Side-chain edits to a minibinder against a CopZ zinc binding domain protein

The target is a bacterial CopZ zinc binding domain-containing protein, or possibly one domain of it: MEQIFKQCPACRTTWFDYTDFLADPCLQLIGYQALFENLTKGLFLFNHSCGTTMSITVEALQHLYSGPVYTERVIGSKKCPGLCLVKKETGPCPAECDCAYVRSIMQIVKQWQKGEICVREDAGRNLPLQR

The starting binder has 90 residues: QFSIEEMKEIAIDLFATYLRRYLSRGEIKNDKDLDKIVRRAKEEFQEIVREQGDDNEDVLEEIERIFTVLKKKFRLMFKDGPFQFNLDEQ

Predicted complex (target, then binder):
């Protein structure tokens, strides 16, 4: 009971491990906030059906990635398409830069098999989430 | 009941929630709008701890400290760069 992967601060829904979180159809990856001083403390941003946006550190999901990790920082150069400067951008990065592995994790997250359709409790009825 | 790390996590989530709401409505133009986002997120955190009976002086002071740091970090990024959220939809 002491180890929780994530809890929503508003609705108090609790995910005990990352697989439950990533498989939840009520959650959608919507963005990434880079922290270039320490990439592992950057944040993946998820919308929850309750209306809350929740953050997950890169550190919490970095174990999903096992490919090459580059050491050159190319942000701000012609080699970099600038994706990490746009919070809502979740697509893959073609550059061989130190932040590219984070974009690879996002693809793994986007491709994660979701459970059943998200249902929102509303006045005693379950309705499909329209968003 | 909340550890310091849990409190930081909650604060970040609430800040991100209000930031997204304001961005979706096109309501972020300057530092005053950032102040409003921080204020709203902080007020919600204070309500959460009050509802759980955890609103002692130490917790409330830590909430203030956390949001002061969060505002400063976000203001630096926001001040020094163009706003990068998608403006293609009205």
């Amino acid at each position: 009971m002491e180890q929780i992967f994530k809890q929503c601060p508003a609705c108090r829904t609790t995910w005990f491990d990352y697989t439950d979180f990533l498989a939840d159809p009520c959650l959608q990856l919507i963005g990434y906030q880079a922290l270039f001083e320490n990439l592992t403390k950057g944040l993946f941003l998820f919308n929850h059906s309750c209306g809350t946006t929740m953050s997950i550190t890169v550190e919490a999901l970095q174990h999903l990635y096992s490919g090459p990790v580059y050491t050159e920082r190319v942000i701000g150069s012609k080699k970099c398409p600038g994706l990490c400067l746009v919070k809502k951008e979740t697509g893959p990065c073609p550059a061989e830069c130190d932040c590219a592995y984070v974009r690879s994790i996002m693809q793994i997250v986007k491709q994660w098999q979701k459970g059943e359709i998200c249902v929102r409790e509303d006045a005693g009825r379950n309705l499909p989430l329209q968003r | 009941q909340f550890s310091i790390e849990e409190m930081k996590e909650i604060a970040i989530d609430l800040f991100a929630t209000y930031l997204r709401r304001y961005l979706s409505r096109g309501e972020i133009k300057n530092d005053k709008d950032l102040d409003k986002i921080v204020r709203r997120a902080k007020e919600e955190f204070q309500e959460i701890v009050r509802e759980q009976g955890d609103d002692n002086e130490d917790v409330l002071e830590e909430i203030e400290r956390i949001f002061t740091v969060l505002k400063k970090k976000f203001r630096l990024m926001f001040k020094d760069g163009p706003f990068q959220f998608n403006l293609d939809e009205q």

The site is a stretch of the target's strands and a neighboring loop, met mainly by the binder's first helix. Binder Glu9 and Asp13 form salt bridges with target Lys6, and binder Ile10, Leu14 and Ile48 gather around target Pro9. Further along the helix, binder Ala16, Thr17 and Arg20 lie against the target strand carrying Thr53.

All structures and binding outcomes here are computational estimates, and none has been measured. Each variant edits the reference, the best binder so far, and is compared with it.

Under L87A, predicted affinity hardly moves, and the reference stays. Neither leucine nor alanine at this position in the binder's strand keeps a steady hold on the target, so although the pose shifts, trimming the side chain has no contact to break.

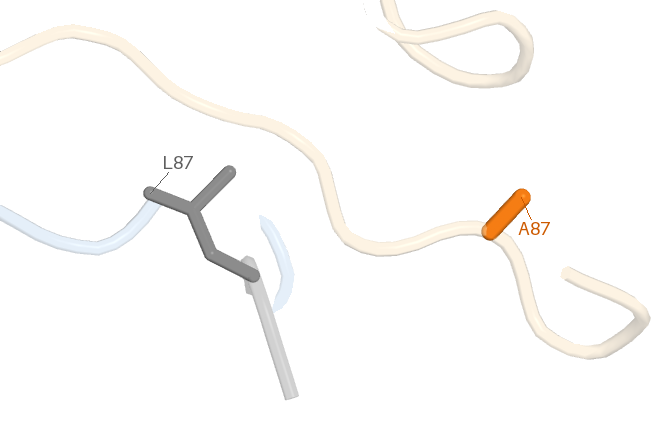
L87A, with the old binder laid onto the new pose and no target residue near enough to draw; close-ups show old side chains in gray, new ones in orange and target residues in blue. Here and below, any dashes link polar atoms that lie close in one sampled model; the description keeps to bonds found in a majority of the models.

Per the model, K73F/F85Q probably lowers affinity, and the edits are dropped. The variant cannot be placed reliably on the target. Binder Lys73, in the third helix, and Phe85, in the strand, had no steady target contacts, so the old interface offers no explanation.

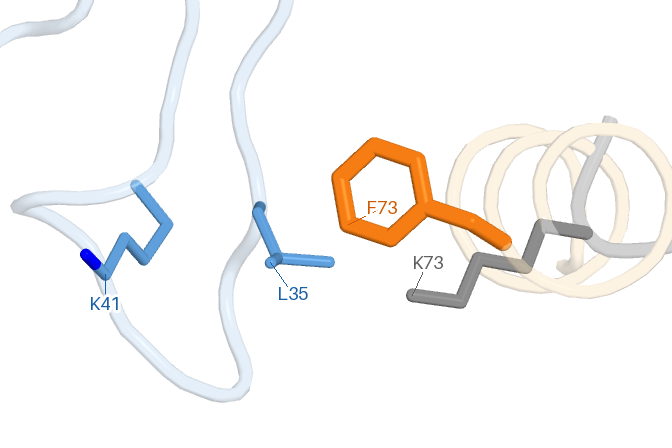
K73F, shown with target Leu35 and Lys41.

Relative to the reference, D13R is predicted to bind far worse, with no dependable pose. Binder Asp13 pairs with target Lys6, rests against Pro9 and Met54, and hydrogen-bonds to both backbone and side chain of Ser55. Arginine is longer and positive, so it likely fails to reproduce these bonds while bringing like charge toward the lysine.

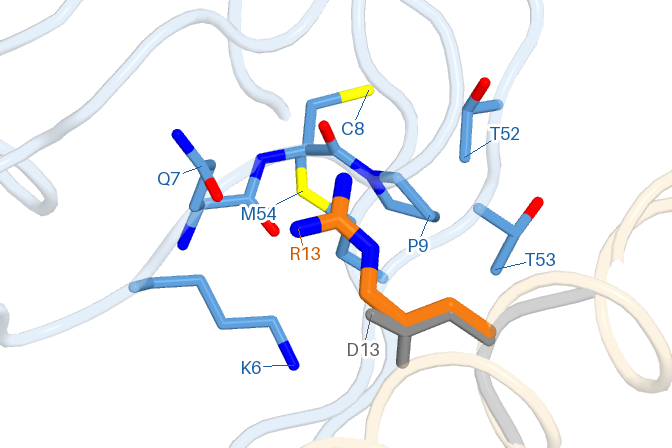
D13R laid onto the earlier pose, with target Lys6, Pro9, Thr53 and Met54 among the residues drawn.

The binder bearing D13Q/R20A is predicted to stick much less well than the reference, and its placement is uncertain. Glutamine can hydrogen-bond but lacks the charge that binder Asp13 offers target Lys6. Alanine cannot make the bonds from binder Arg20 to target Asn47, Thr53 and the Gly51 backbone. Either loss could contribute.

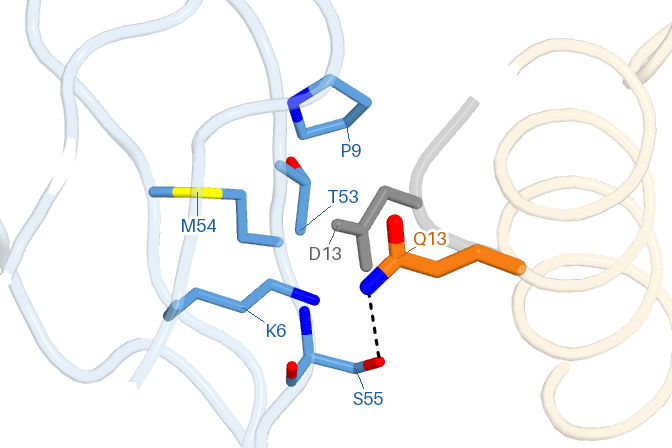
D13Q, shown with target Lys6, Pro9, Thr53, Met54 and Ser55.

F2D/D13Q/Q52Y gives a far worse binder in the prediction, again without a trustworthy pose. Binder Phe2, near the chain's start, and Gln52, in the second helix, only grazed target Arg12. Losing Asp13 is the natural suspect, though this variant does not isolate it.

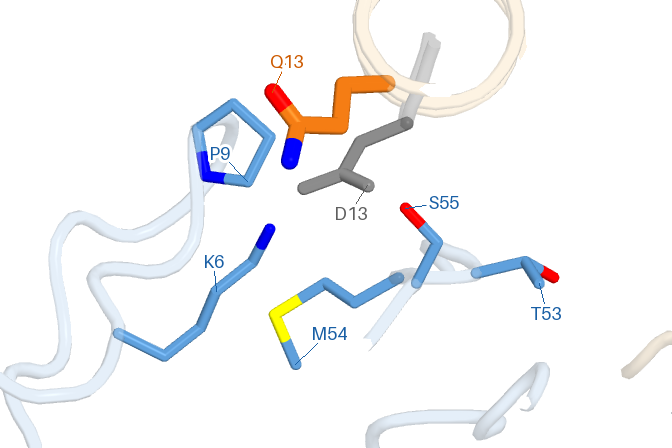
D13Q beside target Lys6, Pro9 and Thr53 through Ser55.

Under R20V/Q52R/F74Y, computed affinity rises sharply, and this variant becomes the reference. The pose shifts, and binder Val20 trades arginine's hydrogen bonds for nonpolar contact with target Ile30 and Thr53, branched side chains that plausibly suit a valine. Binder Tyr74, in the third helix, now brushes target Gln33. Binder Arg52 leans against target Arg12 despite their like charges. The gain belongs to the edits as a group.

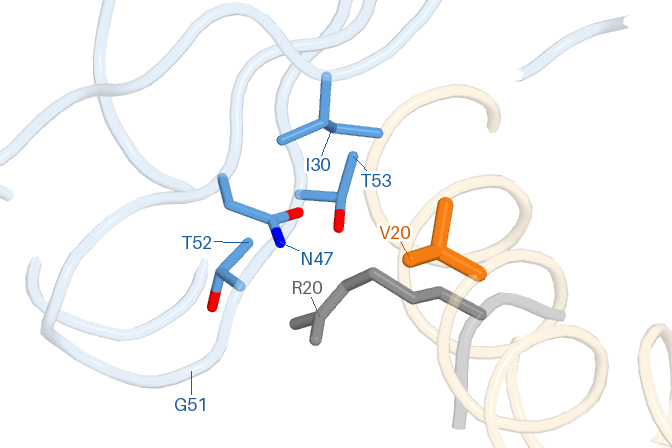
R20V, shown with target Ile30, Asn47, Gly51, Thr52 and Thr53.

The model suggests that I12L/V20R greatly lowers affinity, and it finds no convincing pose. Binder Ile12, in the first helix, lightly touched target Leu43 and Ser55. Leucine changes the branching there, while arginine returns a long, charged chain to the spot where valine met target Ile30 and Thr53. Neither edit is kept.

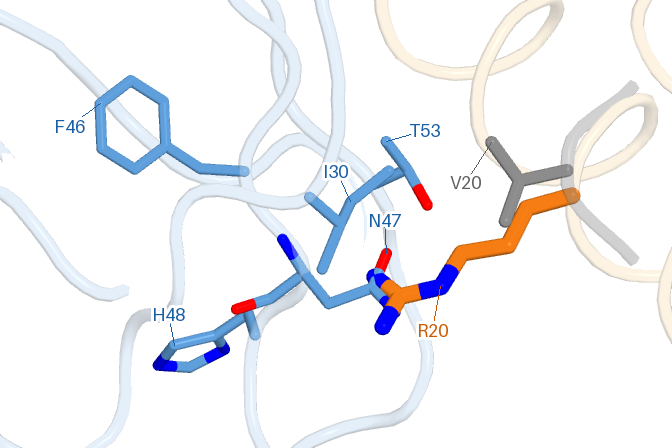
V20R laid onto the earlier pose, with target Ile30, Phe46, Asn47, His48 and Thr53.

Relative to the reference, I12L alone is predicted to bind worse. Binder Leu12 sits more firmly against target Leu43 and Ser55 than isoleucine did, but the pose shifts. Closer contact at one spot may come at the expense of fit elsewhere, so Ile12 stays.

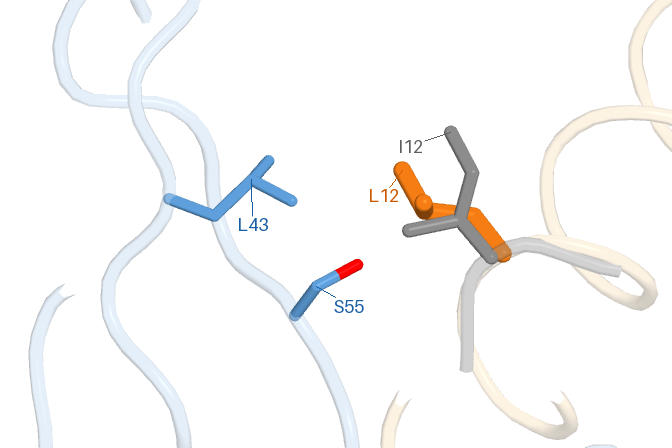
I12L, shown with target Leu43 and Ser55.

The binder bearing D13L/L23W/R52E is expected to stick far less well, and no reliable complex emerges. Leucine offers neither the charge nor the hydrogen bonds of binder Asp13. Tryptophan adds bulk where binder Leu23 skimmed target Lys87. Glu52 might complement target Arg12, but any such benefit is invisible in this combination.

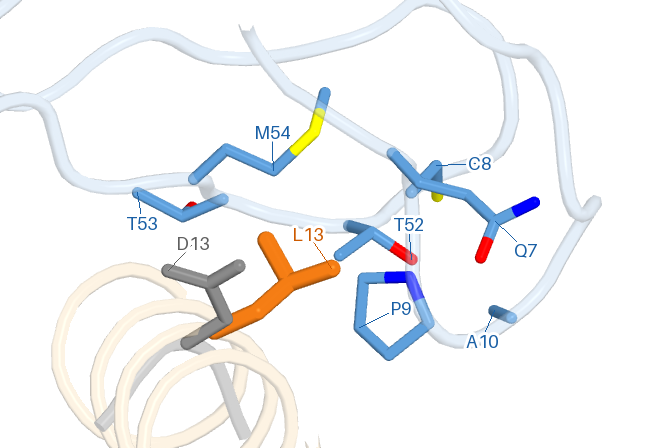
D13L laid onto the earlier pose, with target Pro9, Thr53 and Met54 among the residues drawn.

E6Q/I48T yields a much weaker predicted binder, in a shifted pose. Binder Glu6 had only a faint contact with target Gln7, which glutamine loses. Binder Ile48, in the second helix, lay against target Pro9, and the smaller, more polar threonine does not. Uncovering the proline's nonpolar ring may be part of the cost.

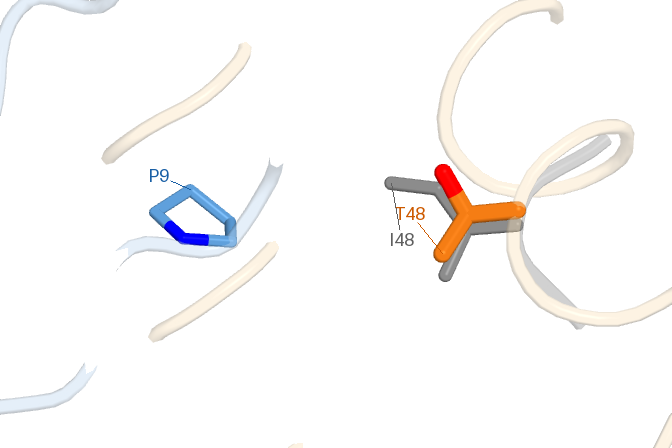
I48T, shown with target Pro9.

Under F85Q, modelled affinity falls steeply. Neither side chain has a steady target contact, so the effect seems indirect. As the pose shifts, binder Leu14 leaves target Pro9 and binder Leu23 settles against target Lys87. The phenylalanine may help hold the binder's strand in place, and it is retained.

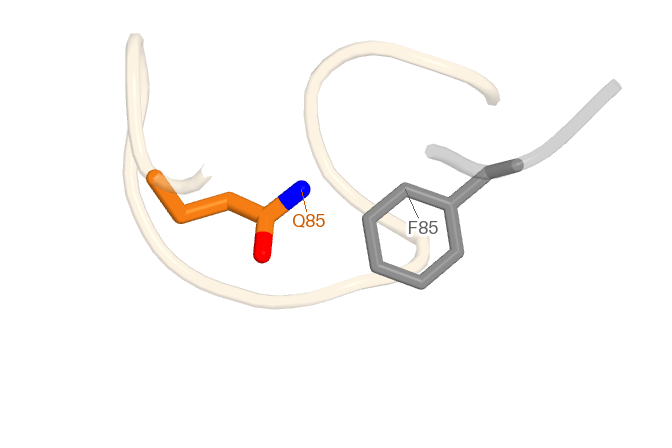
F85Q, with the old binder laid onto the new pose and no target residue near enough to draw.

Per the model, Q84I/N86Y probably boosts affinity, and the variant is the new reference. Both strand positions previously lacked steady contacts. Binder Ile84 now grazes target Tyr32 and Gln33, and binder Tyr86 grazes target Ile30, Gly31, Lys88 and Thr90. In the shifted pose, binder Leu87 makes a backbone-to-backbone hydrogen bond with target Ile30, and binder Tyr74 bonds to target Gln33, while binder Leu14 and Val20 lose target Pro9 and Thr53, respectively. Isoleucine and tyrosine both favor strands, which may help this segment pair with the target.

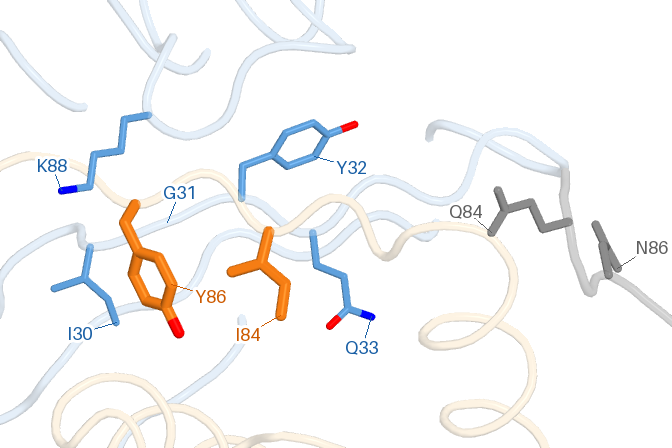
Q84I/N86Y, with the old binder laid onto the new pose near target Ile30 through Gln33 and Lys88.

Relative to this reference, V20R is expected to bind worse, so valine stays. Binder Arg20 keeps the contact with target Ile30 and recovers hydrogen bonds to Asn47, Thr53 and the Gly51 backbone. The contacts alone do not explain the decline. Perhaps those bonds fail to repay the cost of immobilizing a flexible, charged chain and stripping away its water.

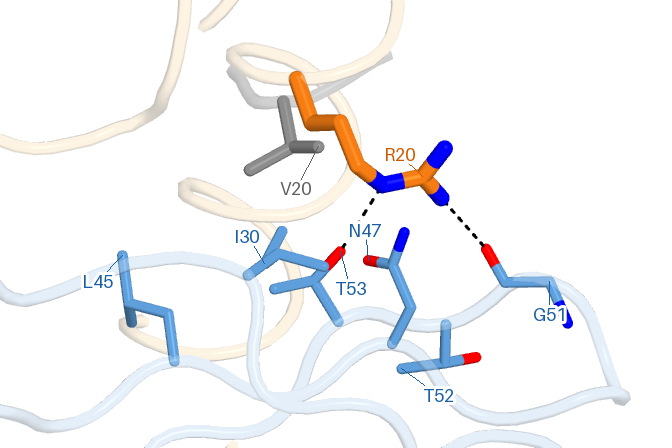
V20R, shown with target Ile30, Leu45, Asn47 and Gly51 through Thr53.

The binder bearing M77L/F83H/L87D is predicted to stick about as well as the reference, which remains unchanged. Binder Leu77 has less contact with target Gln33 than methionine had. Binder His83, in the loop before the strand, lies against target Phe36 and bonds backbone to backbone with Ala34. Binder Asp87 loses leucine's packing with target Ile30 but keeps the backbone bond. Gains and losses may cancel.

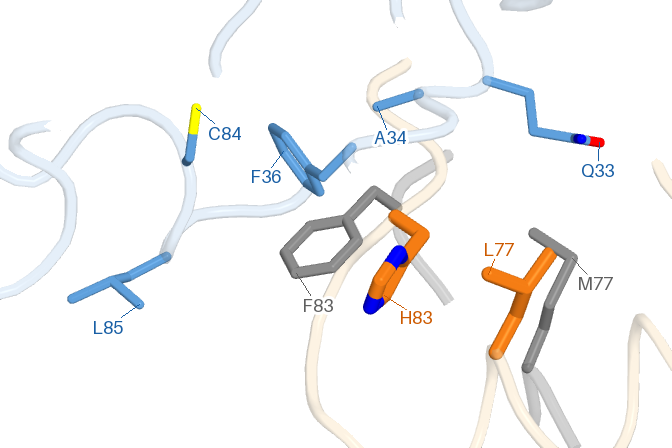
M77L and F83H, shown with target Gln33, Ala34, Phe36, Cys84 and Leu85.

E9Q/A16G/R40K makes a far worse binder by the model's estimate. Binder Gln9 loses the salt bridge to target Lys6, and binder Gly16 retains little of alanine's contact with target Thr53. Glycine also tends to loosen a helix. Binder position 40 has no steady contact either way, and binder Tyr74 loses its bond to target Gln33. The blame cannot be divided among the edits.

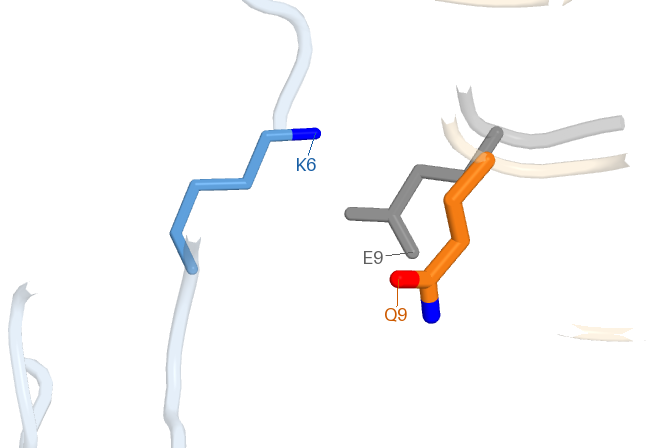
E9Q, shown with target Lys6.

Under A16L, predicted affinity moves upward, and the edit joins the reference. Where alanine rested on target Thr53, binder Leu16 reaches lightly across target Gln33, Leu43, Leu45, Thr53 and Ser55. A larger nonpolar side chain plausibly fills this leucine-lined patch better. The pose shifts, returning binder Leu14 to target Pro9, bringing binder Phe83 against target Leu35 and pairing the backbones of binder Ile84 and target Ala34. Binder Val20 loosens from target Ile30 and binder Glu9 loses target Lys6, so that salt bridge appears dispensable in this pose.

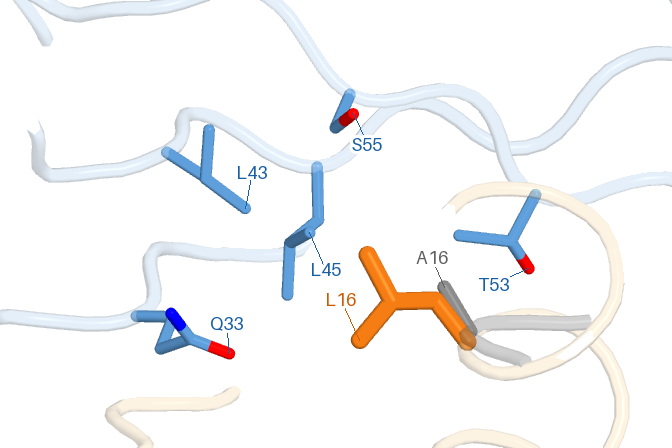
A16L, shown with target Gln33, Leu43, Leu45, Thr53 and Ser55.

According to the model, V20R/F85Q probably lowers affinity and is not kept. Binder Arg20 presses against target Ile30 and Thr53, which valine was only brushing. Binder Phe85 had come to lie on target Gln33 and Leu45. In a shifted pose, glutamine instead hydrogen-bonds to target Arg103 and the backbones of Tyr32, Leu83, Val86 and Glu89. Binder Phe83 and Ile84 lose their holds on target Gln33 through Leu35, and the new polar bonds apparently do not compensate.

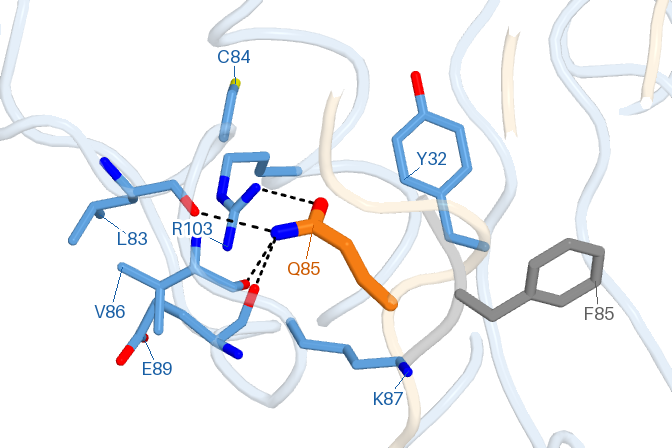
F85Q, with the old binder laid onto the new pose near target Tyr32, Cys84, Lys87 and Arg103, among others.

Relative to the reference, V20R/A41G/L87A is predicted to bind far worse and is set aside. Binder Arg20 again bonds to target Asn47 and Thr53. Binder Gly41 has no steady target contact but may weaken the second helix. Binder Ala87 merely grazes target Lys88, without the backbone bond that Leu87 made to target Lys87. As the pose shifts, binder Phe83 and Ile84 come away from target Ala34 through Phe36, suggesting a disturbed strand pairing.

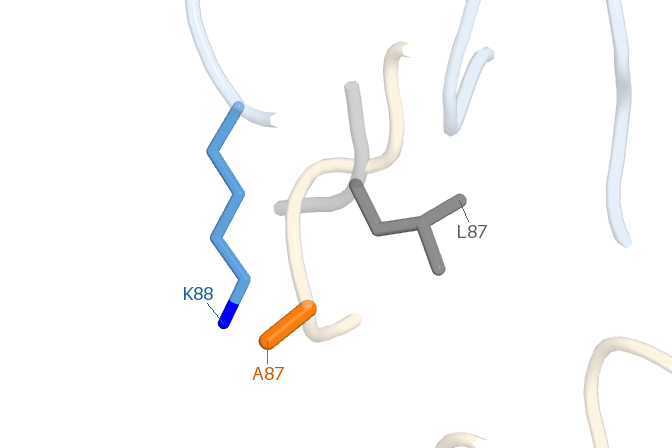
L87A, with the old binder laid onto the new pose near target Lys88.

The best design carries A16L/R20V/Q52R/F74Y/Q84I/N86Y and is predicted to bind far better than the start, with a confidently modelled interface: QFSIEEMKEIAIDLFLTYLVRYLSRGEIKNDKDLDKIVRRAKEEFQEIVRERGDDNEDVLEEIERIFTVLKKKYRLMFKDGPFIFYLDEQ

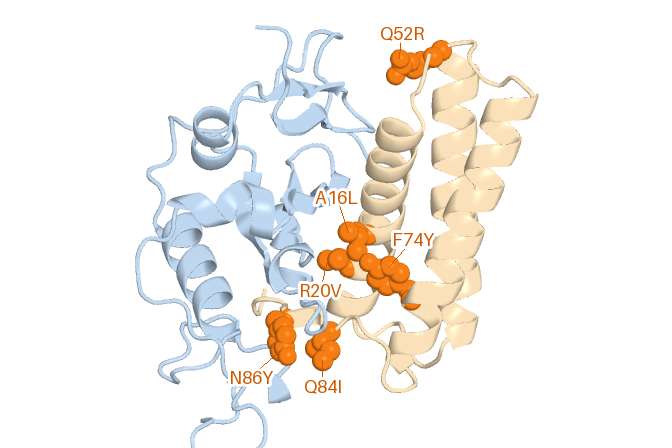
The final complex, with the target in pale blue, the binder in pale orange and side chains that differ from the start as orange spheres.

The predictions favor a binder that holds this target with both a helix and a strand. In the first helix they favor aspartate at 13, facing target Lys6 and Ser55, and nonpolar Ile10 and Leu14 around target Pro9, while binder Thr17 and Arg21 bond to the target backbone at Thr53 and Gly51. Along the same helix, isoleucine is preferred to leucine at 12, leucine to alanine at 16, and valine to arginine at 20, even though these side chains make only light contacts.

In the final model, the binder's strand and the adjoining loop pair with the target backbone through Ile84, Tyr86, Leu87 and Asp88, meeting target Ala34, Tyr32, Lys87 and Ile30, respectively. The favored side chains here are nonpolar or aromatic. Binder Phe83, Phe85 and Tyr74 surround target Gln33, while binder Ile84 and Tyr86 lie against target Phe36 and Lys87. At the edge, binder Glu89 forms a salt bridge with target Lys88.

The predictions argue against replacing binder Asp13, restoring arginine at 20 or putting glutamine at 85. More tentatively, because these edits came in combinations, they discourage glycine in the helices and threonine at 48. Extra hydrogen bonds alone are a poor guide to predicted affinity for this target.